# Antibody Fv variants against UPF0235 protein CK551_01920

The binder covered a surface formed by the N-terminal strands and loops of the target and by a charged loop and helix near its C-terminus. The target was UPF0235 protein CK551_01920 from Planctomycetota, possibly a single domain of it. All structures were modelled, and every statement about binding is a prediction from those models, not a measurement.

Target sequence: MPKIALHPDGLVLSIRVQPGARKNSIHGVHDGALKVSVQAAPEDGKANDAIMELLKKSLSIKRNQIEMLSGQTSRNKKILIRELKLEELAQKIHTLI

Starting Fv: VH: QVQLQQSGPELVRPGASVKISCKASGYTFTSYLMNWVKQRPGQGLEWIGWISPRSGNTKYNEKFKGKATLTVDKSSSTAFMQLSSLTSEDSAVYFCATQIGRGLTYWGQGTTVTVSS VL: DIVMTQAAFSNPVTLGTSASISCRSSKSVTYSEEIILLYWYLQRPGQSPQLLIYRGSIRFSGVPDRFSGSGSGTDFALRISRVEAEDVGVYYCGQGLASPDTFGTGTKLELK

The predicted pose of the binder on its target:
Amino acid sequence: MPKIALHPDGLVLSIRVQPGARKNSIHGVHDGALKVSVQAAPEDGKANDAIMELLKKSLSIKRNQIEMLSGQTSRNKKILIRELKLEELAQKIHTLI
Amino acid sequence: QVQLQQSGPELVRPGASVKISCKASGYTFTSYLMNWVKQRPGQGLEWIGWISPRSGNTKYNEKFKGKATLTVDKSSSTAFMQLSSLTSEDSAVYFCATQIGRGLTYWGQGTTVTVSS
Amino acid sequence: DIVMTQAAFSNPVTLGTSASISCRSSKSVTYSEEIILLYWYLQRPGQSPQLLIYRGSIRFSGVPDRFSGSGSGTDFALRISRVEAEDVGVYYCGQGLASPDTFGTGTKLELK
């Protein structure tokens, strides 16, 4: 299971991104971070947009529940997830990995 | 300072509906979830659900689905809870409370609902 | 649902001495051994509940240091050193790990 941290506004999920991949997927955990692959190139926000859409669809949550807190230009990103309990997020992630 | 001001006590008949208000001040209303909690003597505290003023999303305790409906009015910084099809089991004090990641941090003063025939 | 269990009454205490209030959860409210989603609230007579402790042991702003929380997993305690008359009331534990949020039935602190 990836590390999930508390935030005043919700839960923080650490992700590790592989841009330029063959497909968009969530495929395990590395060093406490959820591993995420996206086809989009690493620059110009395209990878970030693809990551946010993948998380929305994979976790079955709304786009307005998801915000990138940090790592806009890094493969190591912190994602805020609002309006979800810790056990609910953990269960959703468990079904993906 | 943060203040949650609830509407006054309600005396209602079985089968009726009631709408309780909770006006927030002292913080940005859209930043935090608004929770509702029921308290009956001898029953302790029961969580009813929350509403996000930011998104309008709600989450209900299954026990209160169909009983409680949560809404907000952003322009007046006010949250509402409607209770429908009232029975004596609904006689209680109802609290609104903010959630800011640290549990229920600020609470309204409570609204007493009395259902009597 | 996670059931939170408390005794209805504490052992009566003398002003200026210590009290301890226990809470047990039906499941661990600790995620990954690091995050404790256990809260303590005080409801004084005629008042709303107020947050005392979050994350099992962290005092909320303005809460006196004579209140301390401890425990992990399923077993938790609130300790009140140097009990004062204003500490009389009902103490609730609560959990926020899983939906629905749930509370203990409350423990009334009584003075001798």

Binder residues carry the prefix HC (heavy chain) or LC (light chain), and unprefixed residues belong to the target. Numbering is sequential along each chain and follows no antibody scheme. Each variant was built on and compared with the current lead, initially the starting Fv.

## The N-terminal strand and K85

The first variant combined HC Q99E/R102Q in CDR-H3 with LC I35N in CDR-L1. HC Q99 had grazed K85, HC R102 had no steady target contact, and LC I35 had packed against L6 and L86. The predicted effect was stronger binding, and the variant became the current lead. HC E99 formed a salt bridge with K85, while HC Q102 remained unengaged. LC N35 hydrogen-bonded to the I4 backbone and still packed on L86, although LC L37 lost its contact with that leucine. The new polar pairings may have helped, but no substitution could be credited individually.

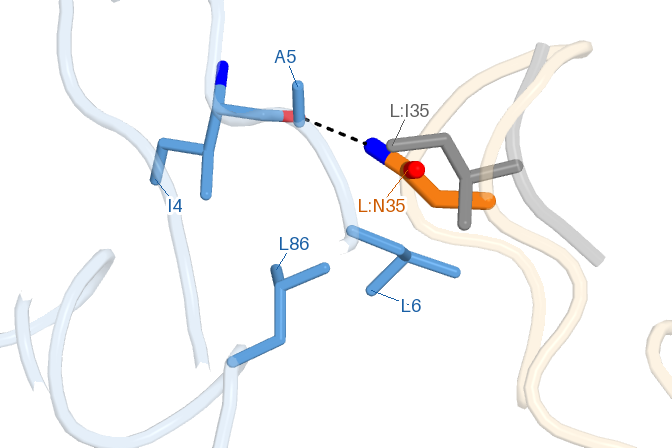
LC I35N beside target I4, A5, L6 and L86, with the old side chain in gray, the new one in orange and target residues in blue. These views use one predicted model apiece and draw its polar contacts as dashes; the text counts only contacts that most of the models share.

LC D101S, in CDR-L3, replaced an aspartate that formed a salt bridge with K85. After this substitution, the binder was predicted to bind more tightly, and it was carried forward. The serine only brushed K85, but HC Q102 now packed on L11 and made a backbone hydrogen bond to K85. With HC E99 already paired to the lysine, a second carboxylate may have been redundant, and the gain may have come indirectly through CDR-H3.

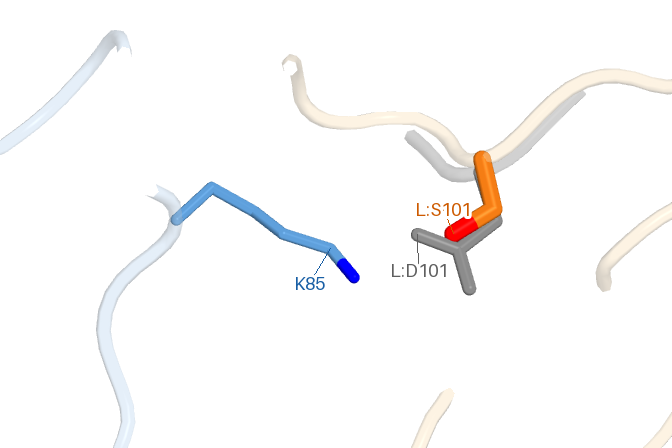
LC D101S beside target K85.

## The patch around I4, L86 and A90

HC W50Y was combined with LC Y31L/G96W. HC W50 in CDR-H2 had packed on E83, LC Y31 in CDR-L1 had covered I4, L86 and A90, and LC G96 in CDR-L3 had lain at the fringe of K85. The predicted affinity trailed far behind that of the current lead. The complex could not be modelled reliably, so no new contacts could be assigned. Shrinking the aromatic residues and crowding a glycine site with tryptophan were both plausible causes.

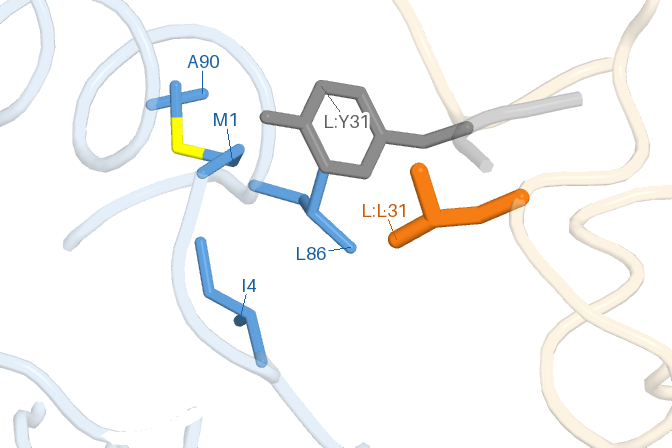
LC Y31L with target M1, I4, L86 and A90.

The next variant carried HC Y32L and LC N35L. HC Y32 in CDR-H1 had rested on P8, and LC N35 had bonded to the I4 backbone while touching L86. With these substitutions introduced, the predicted affinity fell sharply. HC L32 made no lasting contact, and LC L35 kept only the L86 packing, since leucine has no side-chain hydrogen-bonding group. The binder also shifted: HC W50 left E83 for K85 and E88, HC N35 bonded to K85, and HC N57 stopped packing on K62 and E83. The displaced fit was probably poorer, though either substitution could have triggered it.

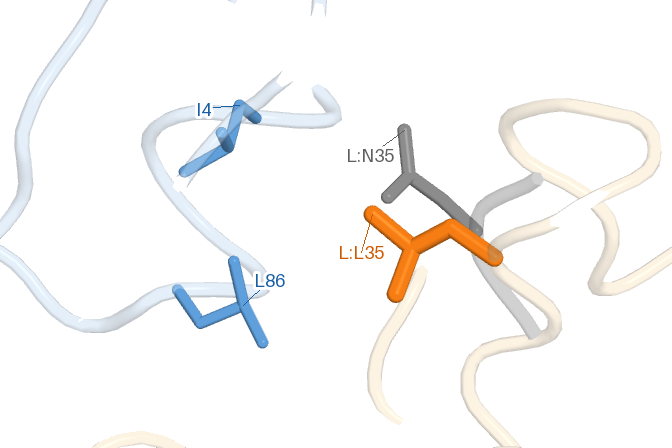
LC N35L with target I4 and L86, the old binder laid onto the new pose.

LC Y31T/G96L altered the tyrosine over I4, L86 and A90 and the glycine near K85. The predicted effect was weaker binding. LC T31 reached only L86, and LC L96 hardly touched K85. HC Q102 lost its backbone bond to K85, while HC R54 gained a hydrogen bond to the N64 backbone. Threonine was probably too short to cover the hydrophobic patch, although the added bulk at LC 96 may also have contributed.

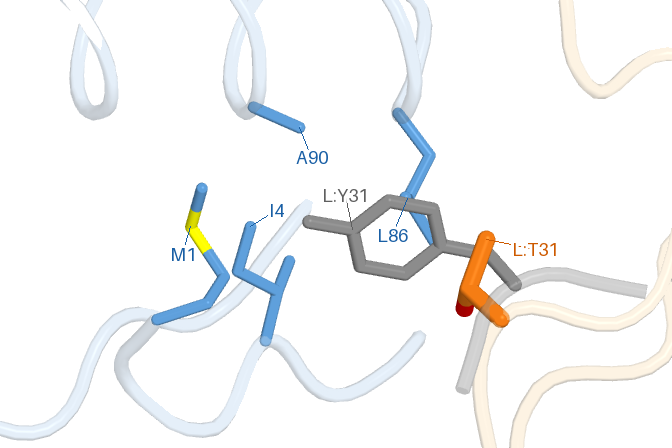
LC Y31T with target M1, I4, L86 and A90.

LC Y31F removed the hydroxyl from the same tyrosine and was paired with HC I100V, which shortened a CDR-H3 residue packed on P8. After these substitutions, the binder was expected to bind about as before, and the current lead was retained. LC F31 still covered I4, L86 and A90, and HC V100 still met P8. This suggested that the ring at LC 31 mattered more than its hydroxyl.

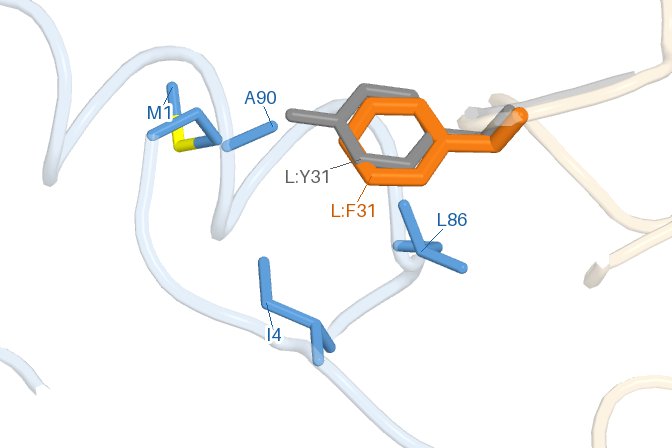
LC Y31F with target M1, I4, L86 and A90.

## Contacts at L6, P8 and E83

HC G101P was combined with LC R55S. HC G101 in CDR-H3 had made a backbone-to-backbone hydrogen bond with P8, and LC R55 in CDR-L2 had packed on L6. The affinity conferred by the pair was predicted to lie well below that of the current lead. HC P101 packed on H7 and P8 without the hydrogen bond, and LC S55 no longer held L6. HC I100 lost P8, and HC Q102 lost its L11 and K85 contacts. Proline lacks an amide hydrogen and restricts the backbone, so it may have unseated the loop, but the serine's share of the loss was unresolved.

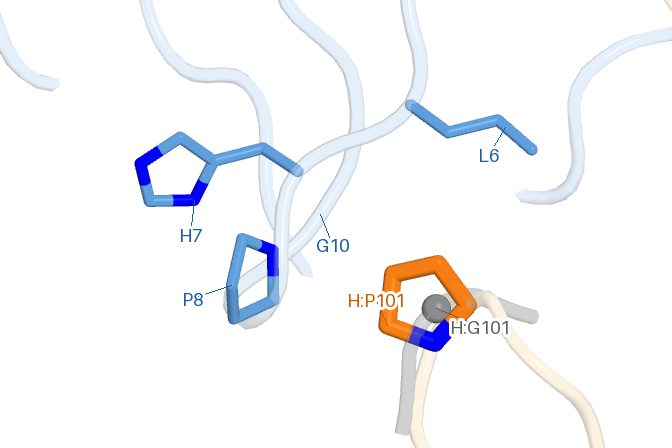
HC G101P with target L6, H7, P8 and G10.

HC S55V removed a CDR-H2 hydroxyl bonded to E83, and the accompanying LC R55E reversed the charge of the residue lying on L6. With both introduced, the modelled affinity dropped steeply. No dependable binding orientation emerged. Valine cannot donate a side-chain hydrogen bond to a carboxylate, and glutamate may have been a poor neighbour for L6, but neither explanation could be checked structurally.

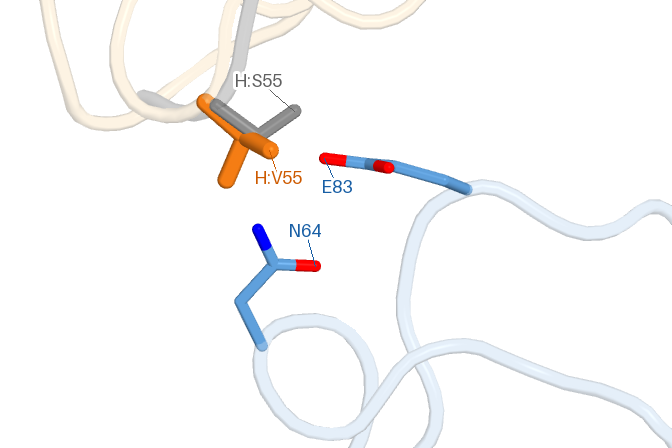
HC S55V with target N64 and E83, the variant laid onto the earlier design's pose.

## The segment from K85 to E87

HC G103E was paired with LC L97F. HC G103 in CDR-H3 had no stable contact, whereas LC L97 in CDR-L3 had packed on L86 and E87 and bonded backbone to backbone with E87. The computed effect was stronger binding, and this variant became the current lead. LC F97 kept those contacts and added a backbone bond with L86, while HC E103 stayed clear of the target. HC R54 gained a salt bridge with E83 and a bond to the N64 backbone. HC Q102 exchanged its L11 and K85 contacts for a bond to the G10 backbone. The phenyl ring may have seated CDR-L3 more snugly, although an indirect effect of the glutamate remained possible.

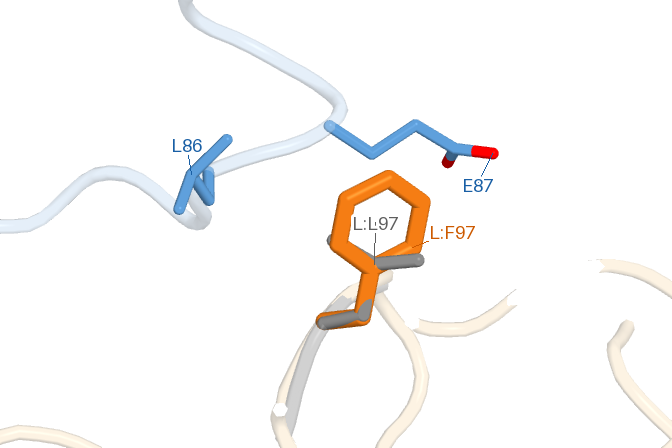
LC L97F with target L86 and E87.

HC G101I and LC L37Y/F97W enlarged the glycine bonded to P8, the CDR-L1 leucine packed on L6 and L86, and the phenylalanine against L86 and E87. After these substitutions, the binder was predicted to bind far more loosely. It adopted a different orientation, with HC I101 on L86 and E87, LC Y37 on K3, and LC W97 just grazing K3. The original arrangement probably could not accommodate the combined bulk.

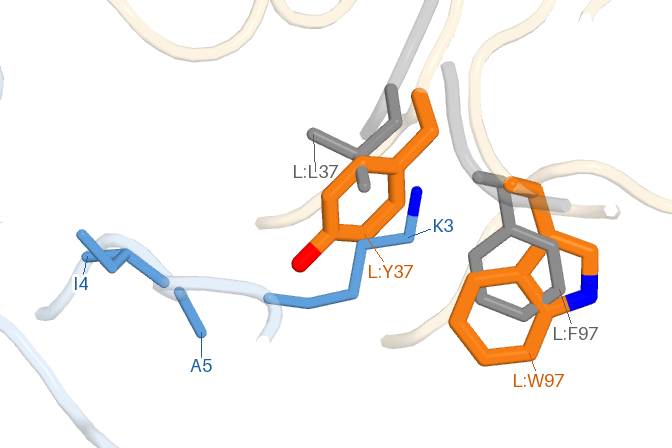
LC L37Y/F97W with target K3, I4 and A5, the old binder laid onto the new pose.

HC E99Q, made alone, restored the starting glutamine in place of the glutamate paired with K85. The predicted affinity roughly equalled that of the current lead, which was kept. The glutamine scarcely touched K85, so the salt bridge appeared dispensable in this background. Such pairs can yield little net energy, because both charges must give up water to form them.

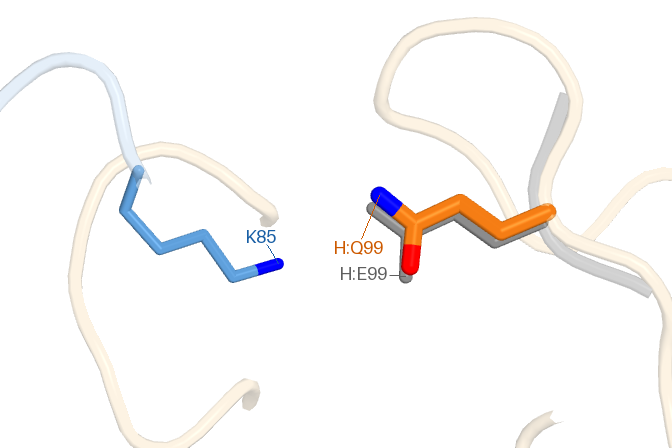
HC E99Q beside target K85.

HC Y32D and LC S101D replaced the tyrosine on P8 and the serine that by now hydrogen-bonded to K85. With these aspartates introduced, the predicted affinity held about steady, and neither was adopted. HC D32 lay near the like-charged D9, LC D101 regained its salt bridge with K85, and LC F97 lost its backbone bond with L86. The contacts did not readily explain this tolerance, given the earlier preference for serine at LC 101. Opposing effects may have cancelled.

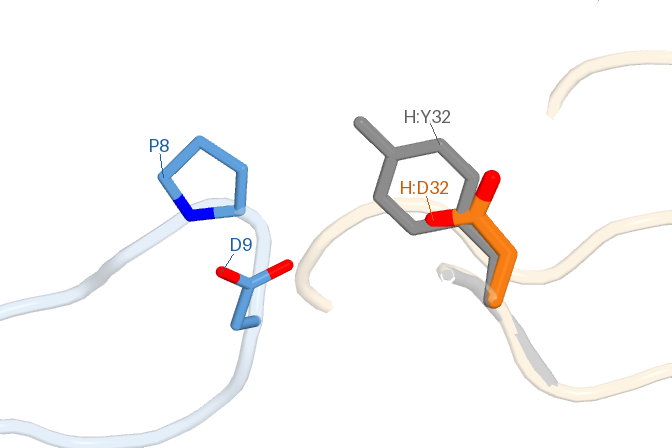
HC Y32D with target P8 and D9.

## The E83 cluster and the P8 loop

HC R54P/N57I in CDR-H2 was combined with LC R55V. HC R54 had paired with E83, bonded to the N64 backbone and packed on R82 despite their like charges. HC N57 had hydrogen-bonded to K62, N64 and E83, and LC R55 had lain on L6. The predicted effect was much weaker binding. HC P54 disengaged, HC I57 only skimmed K62 and E83, and LC S101 lost its bond to K85. Because LC V55 still packed on L6, the dismantled polar network was the likelier cause, though it was not isolated.

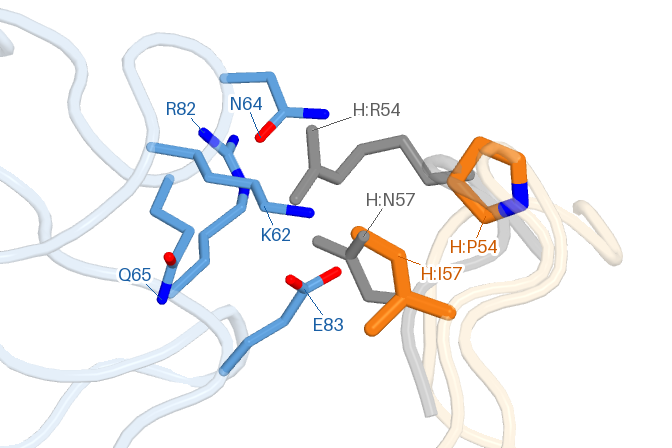
HC R54P/N57I with target K62, N64, Q65, R82 and E83.

HC I100V was then made alone, trimming the isoleucine that packed on P8. After this substitution, the binder was expected to bind much as before, and the isoleucine was kept. The valine made only marginal contact with P8. Together with the earlier valine variant, this suggested that close packing here contributed little.

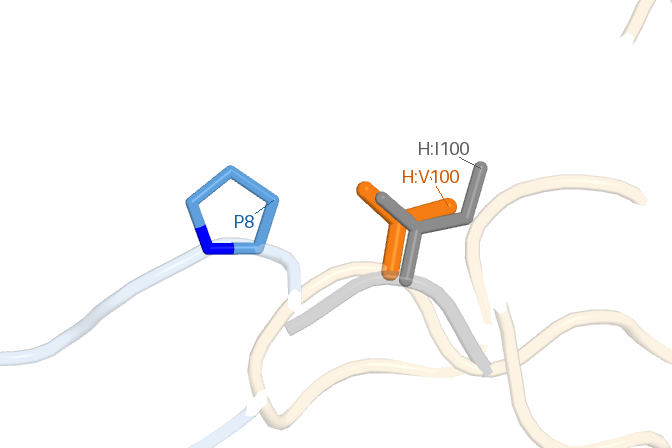
HC I100V beside target P8.

## CDR-L3, CDR-L1 and neighbouring heavy-chain loops

HC L33D changed a CDR-H1 leucine at the edge of E83, and the accompanying LC A98Y enlarged a CDR-L3 alanine packed on E87. The predicted affinity fell far short of that of the current lead. HC D33 placed a negative charge beside E83. LC Y98 still packed on E87, but the LC K27 salt bridge to E87, the LC F97 backbone bond with L86 and the LC N35 packing on L6 were lost, while HC Q102 regained L11. Charge repulsion and crowding of the light-chain loops may both have contributed.

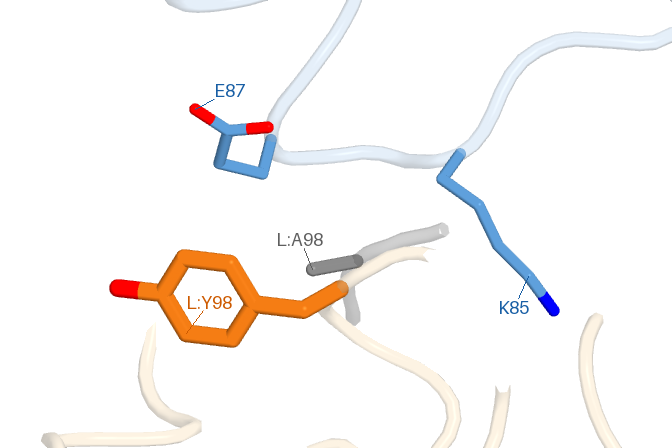
LC A98Y with target K85 and E87.

HC S55T/G101N was combined with LC N35I. HC S55 had bonded to E83, HC G101 to the P8 backbone, and LC N35 to the I4 backbone while packing on L6. With these substitutions introduced, the predicted affinity was essentially unchanged, and the current lead stood. HC T55 kept the E83 bond and added packing on N64, HC N101 preserved the P8 bond, and LC I35 packed on L6 and L86. Elsewhere, HC Y32, HC L33 and HC Q102 gained packing on D9, E83 and L11, respectively, while the bonds from HC Q102 to G10 and from LC S101 to K85 disappeared. Added packing may have offset the lost hydrogen bonds.

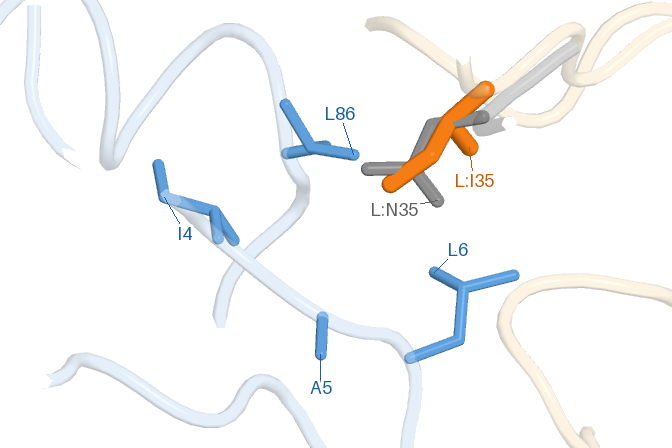
LC N35I with target I4, A5, L6 and L86.

## Interface preferences

The best design carried HC Q99E/R102Q/G103E and LC I35N/L97F/D101S. Its interface was modelled with confidence, and it was predicted to bind far more strongly than the starting Fv.

Final Fv: VH: QVQLQQSGPELVRPGASVKISCKASGYTFTSYLMNWVKQRPGQGLEWIGWISPRSGNTKYNEKFKGKATLTVDKSSSTAFMQLSSLTSEDSAVYFCATEIGQELTYWGQGTTVTVSS VL: DIVMTQAAFSNPVTLGTSASISCRSSKSVTYSEENILLYWYLQRPGQSPQLLIYRGSIRFSGVPDRFSGSGSGTDFALRISRVEAEDVGVYYCGQGFASPSTFGTGTKLELK

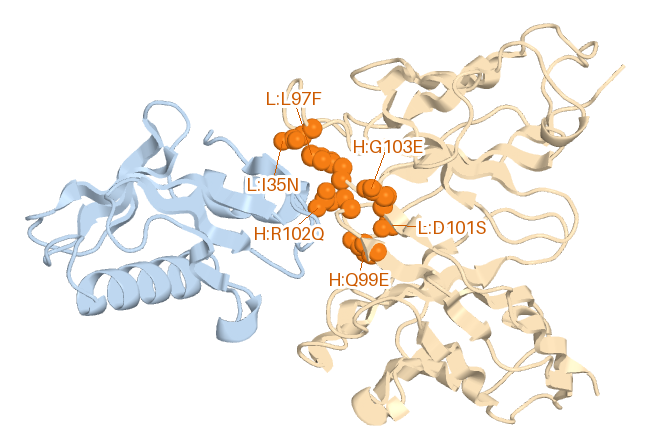
The whole final complex, with the target in pale blue, the binder in pale orange and side chains that differ from the start as orange spheres.

The predictions favored hydrophobic cover for I4, L6, L86 and A90, with tyrosine or phenylalanine at LC 31, leucine at LC 37, and phenylalanine at LC 97, whose backbone paired with L86 and E87. LC 35 accommodated asparagine or isoleucine. Every variant that replaced LC R55 over L6 was predicted to bind much more weakly, though each also carried other substitutions.

Around E83, the models favored packing by HC W50 and hydrogen-bond donors from HC S52, HC R54, HC N57 and a serine or threonine at HC 55. At P8, they favored an intact backbone bond from HC 101, which glycine and asparagine both supplied. Salt bridges to K85 appeared optional, and serine was preferred at LC 101 when tested alone.

The predictions argued against nonpolar replacements in the CDR-H2 network, an acidic residue beside E83, a small residue at LC 31, proline or isoleucine at HC 101, and further bulk at LC 37 or LC 96 to 98. These cautions came from combined substitutions and were therefore less certain for any single position.